Student: Which surface of the target, a DUF4143 domain-containing protein from Bacteroidales, does this two-helix minibinder cover?

Target: MHLALWLKESTSNYDDVDVEYYVPHNELNDYVWESELRLDIVVKKDCEYLPVEIKYKTKKVESKIERFGEMLQQNVTVIKNQSAQDIGRYSFWKDIKRLEQVCERFNNIKNAIAVFLTNDDSYTKESSLTSNCFHFNMNEGFHSTKKQWLNSETTCAKQYKCFELNKEYCINWHIKEIKEIKFHYCIVEI

Starting binder: HKKSKVEKIPEAVDILIEALVELYEFRASNNSSGDDSDFSDDKDDEKFKRKMKEIFKELIAKLF

In silico complex, binder last:
Amino acid sequence: MHLALWLKESTSNYDDVDVEYYVPHNELNDYVWESELRLDIVVKKDCEYLPVEIKYKTKKVESKIERFGEMLQQNVTVIKNQSAQDIGRYSFWKDIKRLEQVCERFNNIKNAIAVFLTNDDSYTKESSLTSNCFHFNMNEGFHSTKKQWLNSETTCAKQYKCFELNKEYCINWHIKEIKEIKFHYCIVEI
Amino acid sequence: HKKSKVEKIPEAVDILIEALVELYEFRASNNSSGDDSDFSDDKDDEKFKRKMKEIFKELIAKLF
Repeated sequence: MHLALWLKESTSNYDDVDVEYYVPHNELNDYVWESELRLDIVVKKDCEYLPVEIKYKTKKVESKIERFGEMLQQNVTVIKNQSAQDIGRYSFWKDIKRLEQVCERFNNIKNAIAVFLTNDDSYTKESSLTSNCFHFNMNEGFHSTKKQWLNSETTCAKQYKCFELNKEYCINWHIKEIKEIKFHYCIVEI
Repeated sequence: HKKSKVEKIPEAVDILIEALVELYEFRASNNSSGDDSDFSDDKDDEKFKRKMKEIFKELIAKLF
């Protein structure tokens, strides 16, 4: 279904929808970060709220384009590269932890959703057991609650605070291919 | 029986992916120079991420 048609045909079944929904972090128990919390999406229906976080991480894709029925020779960057995959993994688990804290604090939230979307299949793979980021792996299956760097003395470990999740979450990867671009995503319910 | 809210999320993500591919094709047609400016990459990426979040917001809202 084309996006424009899908949006036009849907009637609003929600009272209010926000992006970048501010939550004062001093309201949250055991919040370890100094940055403010702005939830990507909050959907309200009746008296219930659904917070949704989405991470989108990419690696570079180039393609030749067609114009006026001719395939042009110059490659064009279709998807830009984003590096720092370890920070991307960290940020996803941080989203989950912050959603746990929001759900614990507020009574009108029954669950929350964290989504990770990428064309970089490295996120689906396990790093080595000696990798500093090992505990932030997002490969298929269950993952430990304690999110910590193996070496706490690195610059990265000092900058990105460790935390512990309330429960073990299972990562299940979905695959969607469009125009020879393979996308991977996972969805975690908190 | 209606699908639960969570069971509908994959449908929304699939539609989002289709929309992102269309947006990439549109950006490619408008960015003909091919110059990679270090200054503009972070701001363009942030604007794209915000647009992606707005699309996903609309998709999620329509499921609920």

Tutor: Mostly a hydrophobic face of strands, including target I41, V52, I54, V115, Y185 and I187, plus helical L3 and W6, with charged residues around the rim. All structures and binding effects here are computed, not measured. Each step mutates the binder and is compared with the reference, the best design so far.

Student: Step one is D14E/I17L/K57G. D14 contacts target K176 and Y185; I17 touches those plus L117 and F183; K57 lies on D18, V19 and I41.

Tutor: This is predicted to improve binding and becomes the reference. E14 keeps the Y185 hydrogen bond and takes over binder E18's salt bridge to target K176, plausibly through its longer reach. L17 retains L117 and F183, while G57 makes little contact. No mutation can be credited alone.

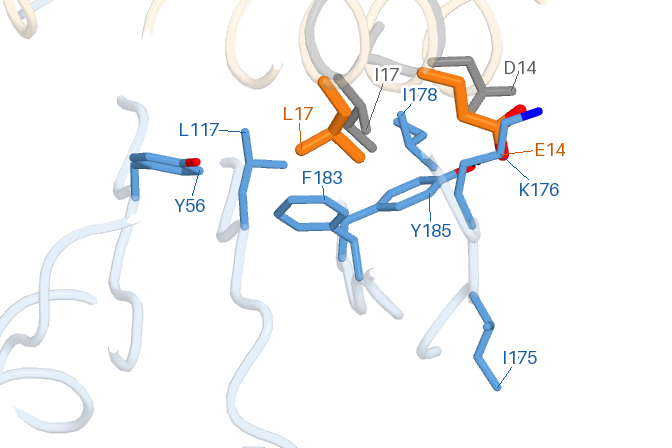
I17L and D14E near target L117, K176, F183 and Y185, with old side chains gray, new ones orange and target residues blue. In every panel, a dashed line is a polar contact in that particular model; a bond that most other predictions lack is treated as absent in the text.

Student: What about K5Q/E11I/R50H? Only R50 has a steady partner, target V19.

Tutor: It is predicted to be harmless, with no gain, so the reference stays. Q5 and I11 find no lasting contact, and H50 grazes target V19 and E20, suggesting that arginine's packing is dispensable.

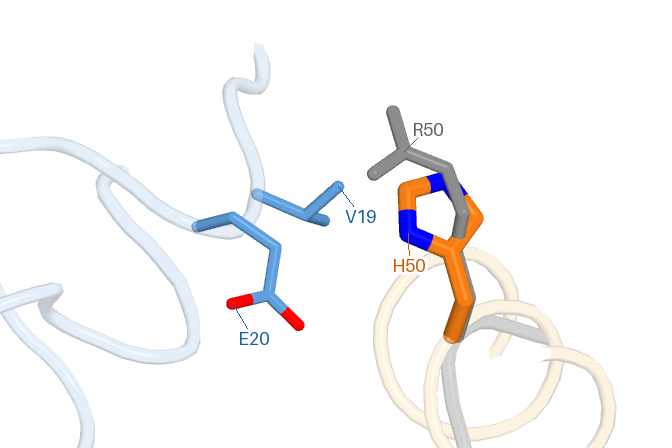
R50H beside target V19 and E20.

Student: And F26E/K62W/F64W? F26 has no partner, K62 skims target E9 and Y14, and F64 rests on V43, K45 and L50, with a backbone hydrogen bond to K45.

Tutor: The predicted effect is neutral. W62 reaches target W6 and Y14, and W64 adds K44 and E48 but loses the hydrogen bond. Extra bulk at this end apparently buys little.

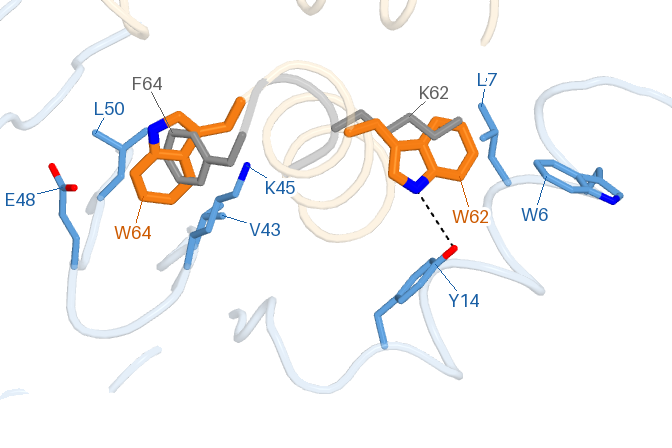
F64W and K62W near target W6, Y14, K45 and L50.

Student: Next is E58Q/K62M/F64L, changing those two positions again along with E58, which touches target S10.

Tutor: These are predicted to be tolerated, without advantage. M62 settles against target W6 and L7, while Q58 and L64 make only faint contacts. Position 64 seems not to need an aromatic ring.

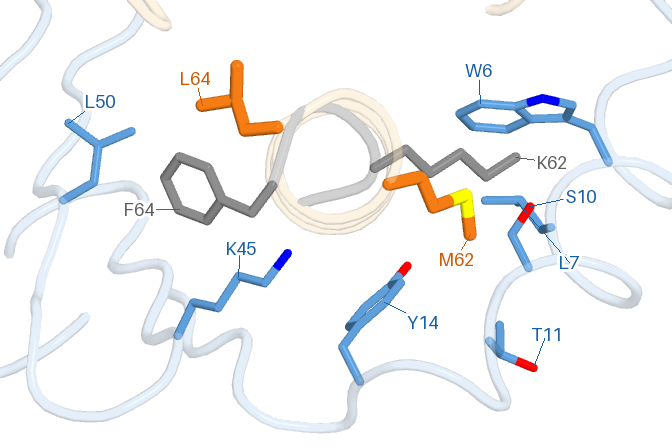
K62M and F64L near target W6, L7, K45 and L50.

Student: How does E18L/A28T/F64N fare? E18 sits against target I178, A28 against V76, and F64 as before.

Tutor: It is far less likely to bind, by the model, and no reliable pose emerges. Polar asparagine may suit target V43 and L50 poorly, or branched threonine may crowd V76, but both are guesses.

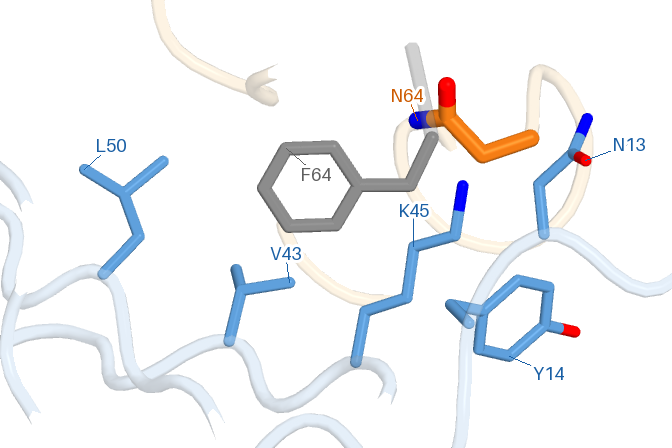
F64N near target V43, K45 and L50.

Student: Then A28E/N30Q/M52L? A28 touches target V76, N30 nothing consistently, and M52 both I54 and Y56.

Tutor: This is predicted to impair binding. L52 keeps both partners and Q30 stays free, but E28 leaves target V76 and only brushes T77. Perhaps that hydrophobic spot prefers small alanine, which would fit the previous step too.

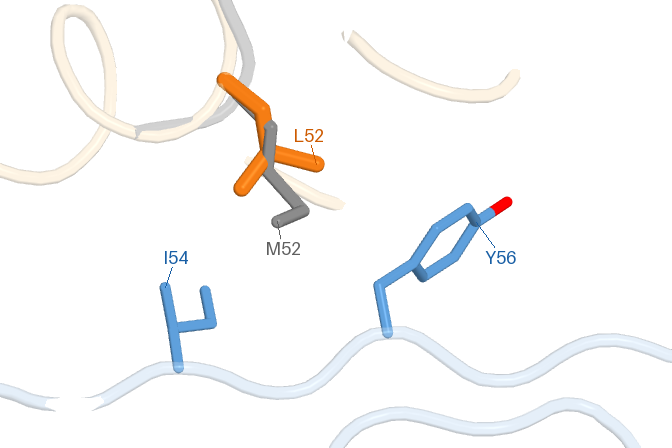
M52L beside target I54 and Y56.

Student: Consider P10E/Y24Q/I60L. P10 lies on target Y185 and I187, Y24 on Y56, V78 and I79, and I60 on V43.

Tutor: The predicted effect is positive, making this the new reference. E10 keeps proline's partners and hydrogen-bonds to target H174; removing proline may also steady the helix. Q24 gives up V78 and I79 but hydrogen-bonds to Y56, and L60 moves onto V52. Any of these could contribute.

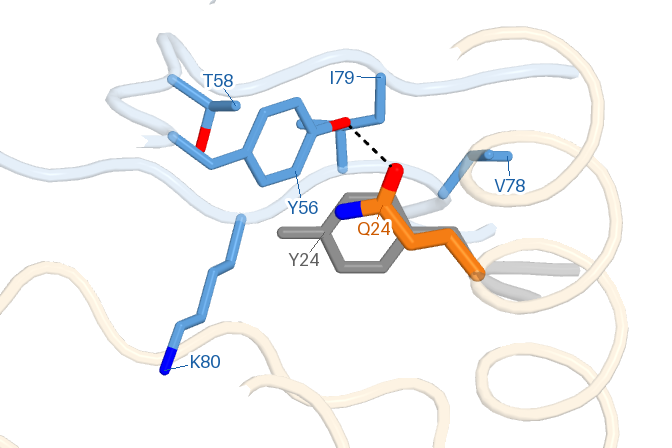
Y24Q near target Y56, V78 and I79.

Student: What happens with I15M/R50E/L59H? I15 touches target W6, and L59 both L3 and W6. R50 contacts V19 and now forms a salt bridge with E20.

Tutor: It is predicted to be severely damaging. The binder shifts, and none of the new residues holds a steady contact. E50 may be repelled by target E20, and polar histidine probably serves the L3 and W6 patch poorly.

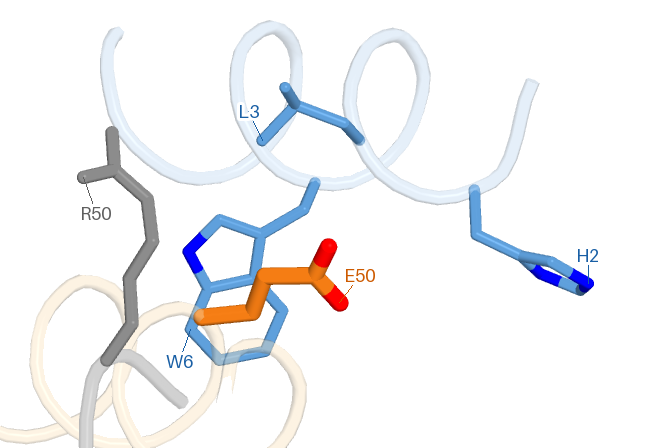
R50E, with the old binder laid onto the new pose and target H2, L3 and W6 drawn.

Student: And E25I/D45E/A61K? E25 and D45 form salt bridges with target K179 and K80, respectively, and A61 touches Y14.

Tutor: It is about as likely to bind as the reference, by the model. Both bridges go, but K61 pairs with target D16, binder E22 picks up K179, and I25 lies against V78 and K179. These rim charge pairs look exchangeable.

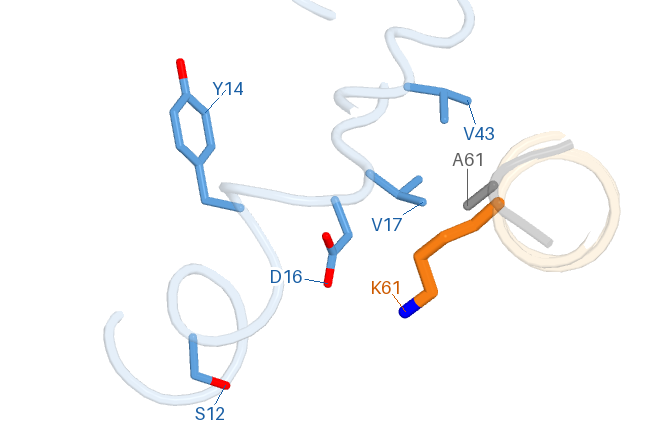
A61K near target Y14, D16 and V17.

Student: Now A12K/L16D/E18D. A12 has no regular partner, L16 grazes target I54 and L117, and E18 rests on I178.

Tutor: The predicted effect is strongly negative, with no dependable placement of the binder. I suspect L16D, since burying a charge near hydrophobic residues is costly and aspartate favors helices poorly, but it isn't tested alone.

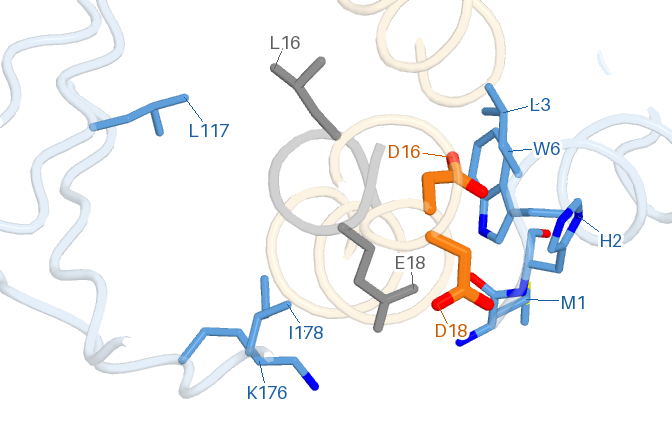
E18D and L16D, with the variant laid onto the earlier design's pose near target L3, L117 and I178.

Student: What of E46A/R50H/E58R? E46 makes no lasting contact, R50 meets target V19 and E20, and E58 skims L7 and V17.

Tutor: Predicted binding is essentially unchanged. H50 loses the salt bridge, and R58 only brushes target V17. That bridge thus seems optional, though an acid at position 50 could still hurt.

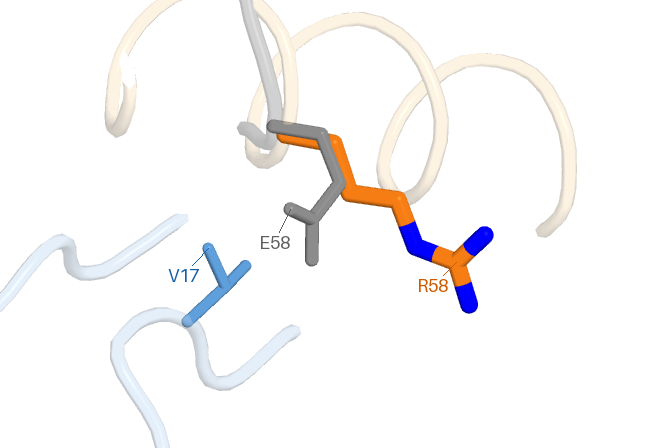
E58R beside target V17.

Student: Suppose E58R comes in V6I/V13S/E58R instead. V6 hardly reaches target E189, while V13 sits on Y185 and I187.

Tutor: That is predicted to be tolerated, but no better. S13 keeps only target Y185, I6 reaches I187, and R58 meets T11 and Y14. Position 13 can apparently shrink, perhaps helped by I6 covering I187.

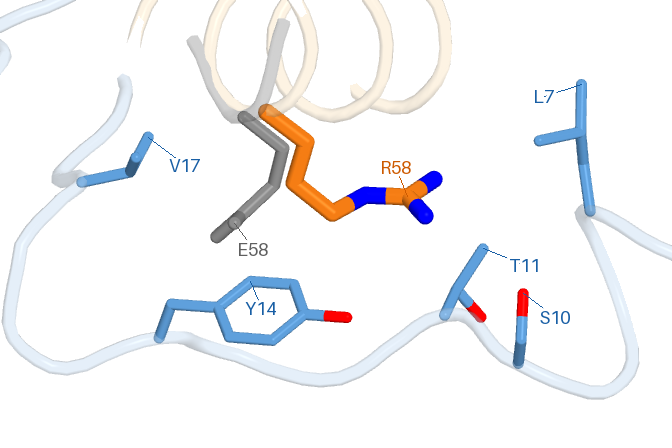
E58R near target T11, Y14 and V17.

Student: How about E14M/L17F/M52F? E14 bonds with target K176 and Y185, L17 touches L117 and F183, and M52 touches I54 and Y56.

Tutor: It is predicted to be very harmful. Both phenylalanines gain contacts, but M14 makes neither polar bond, and the hydrogen bonds from binder E10 and Q24 vanish too. The rings may wedge the helices out of position, so more packing need not help.

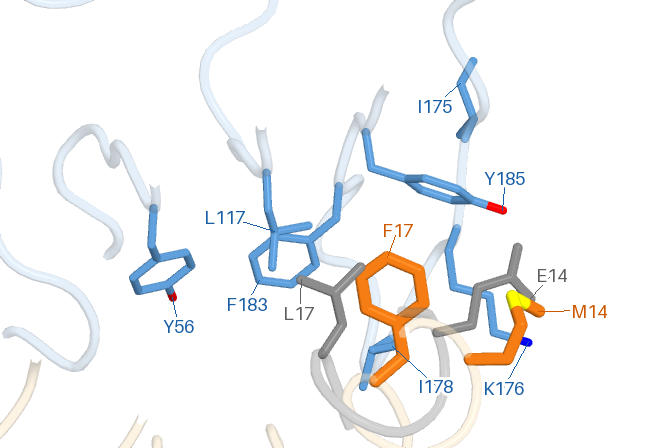
L17F and E14M near target L117, K176, F183 and Y185.

Student: Next, E18L/E58I/F64W. E18 touches target I178, E58 skims L7 and V17, and F64 now lies on Y14 and L50, still hydrogen-bonded to K45.

Tutor: The predicted effect is negligible. L18 keeps target I178, I58 grazes V17, and W64 covers K45 and L50. That points to A28T or F64N for the large drop in step five, although the reference has since changed.

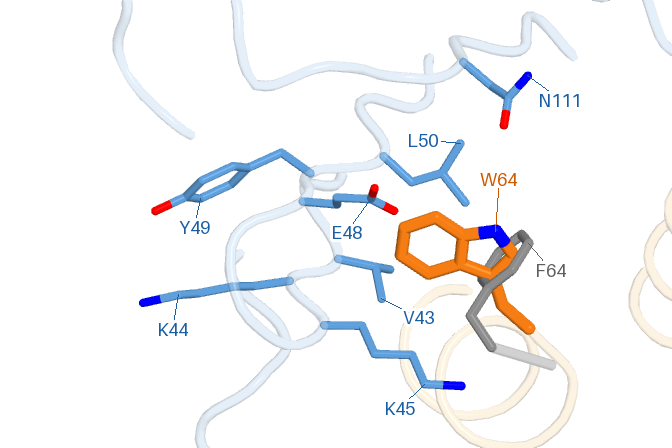
F64W near target K45 and L50.

Student: And I9L/V13H/L59M? I9 touches target I187, V13 both Y185 and I187, and L59 both L3 and W6.

Tutor: This is predicted to impair binding greatly, leaving no trustworthy pose. Since serine is accepted at position 13, histidine's size is a likelier problem than polarity alone. But both steps that replace L59 fare badly, so it remains a suspect too.

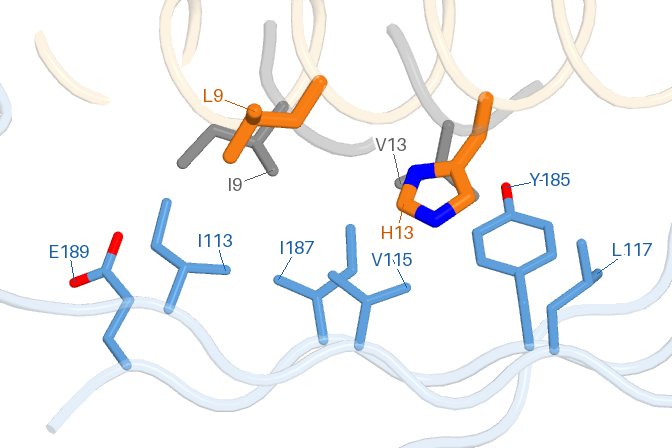
V13H and I9L near target V115, Y185 and I187.

Student: What about R50L/F56Y/E58K? R50 meets target V19 and E20, F56 nestles among I41, V52, I54 and V115, and E58 makes little contact.

Tutor: It is predicted to be harmless, though no improvement. Y56 of the binder keeps all four partners, so the pocket apparently accommodates a hydroxyl. L50 retains target V19 without the salt bridge, and K58 touches Y14.

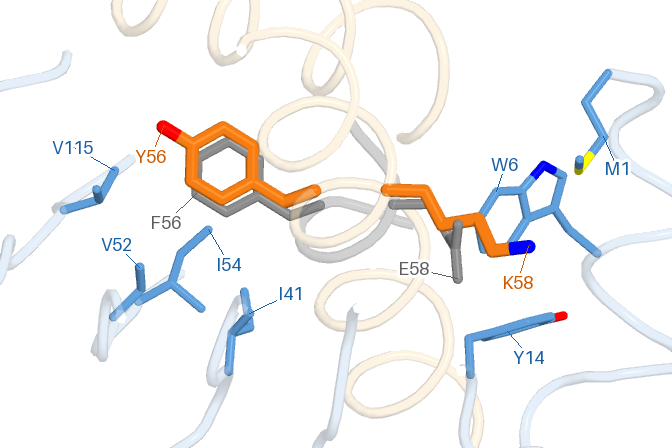
F56Y and E58K near target Y14, I41, V52, I54 and V115.

Student: Then I9M/D35E/F64L? I9 contacts target I187, D35 brushes K80, and F64 holds Y14, K45 and L50.

Tutor: It is neither more nor less likely to bind, by the model. M9 adds target I113, E35 has no steady partner, and L64 keeps only Y14. Both hydrophobic positions seem to allow some reshaping.

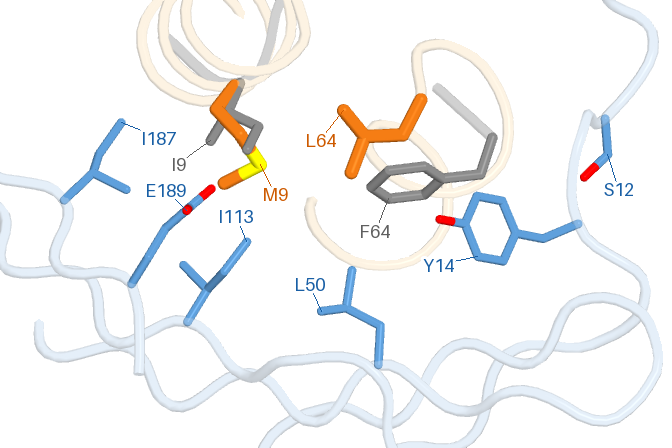
F64L and I9M near target Y14, L50, I113 and I187.

Student: Which design comes out best overall?

Tutor: The one from step seven, carrying P10E/D14E/I17L/Y24Q/K57G/I60L. It is far more likely to bind than the start, by the model, and its predicted interface is confident.

Final binder: HKKSKVEKIEEAVEILLEALVELQEFRASNNSSGDDSDFSDDKDDEKFKRKMKEIFGELLAKLF

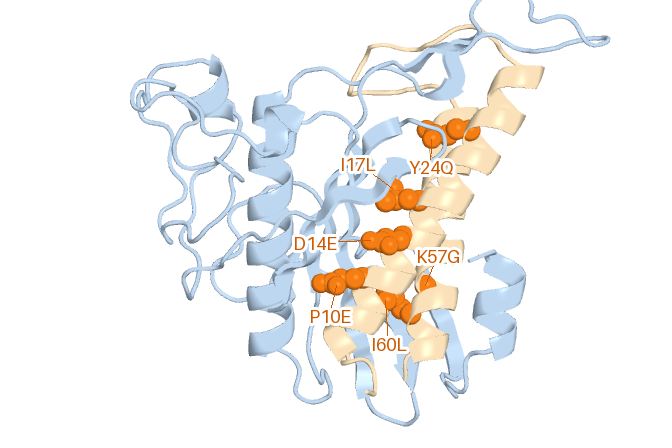
The whole final complex, with the target pale blue, the binder pale orange and side chains that differ from the start as orange spheres.

Student: So what does this target want from a binder?

Tutor: The predictions favor a closely fitted hydrophobic core with polar anchors, though grouped mutations leave individual roles inferred. Binder position 56 suits an aromatic ring among target I41, V52, I54 and V115. Leucines at 17, 59 and 60 cover target L117 and F183, L3 and W6, and V52, respectively. Methionine at 52 covers I54 and Y56, while a hydrophobic residue at 9 and a small one at 13 face I187 and Y185.

The favored anchors are glutamate at 10 for target H174, glutamate at 14 for K176 and Y185, and glutamine at 24 for Y56. Position 58 accepts varied chemistry, and rim salt bridges appear optional.

The predictions argue against charge at 16, an acid at 50, histidine at 13, replacing L59 or A28, asparagine at 64, and phenylalanines at 17 and 52 combined with losing E14.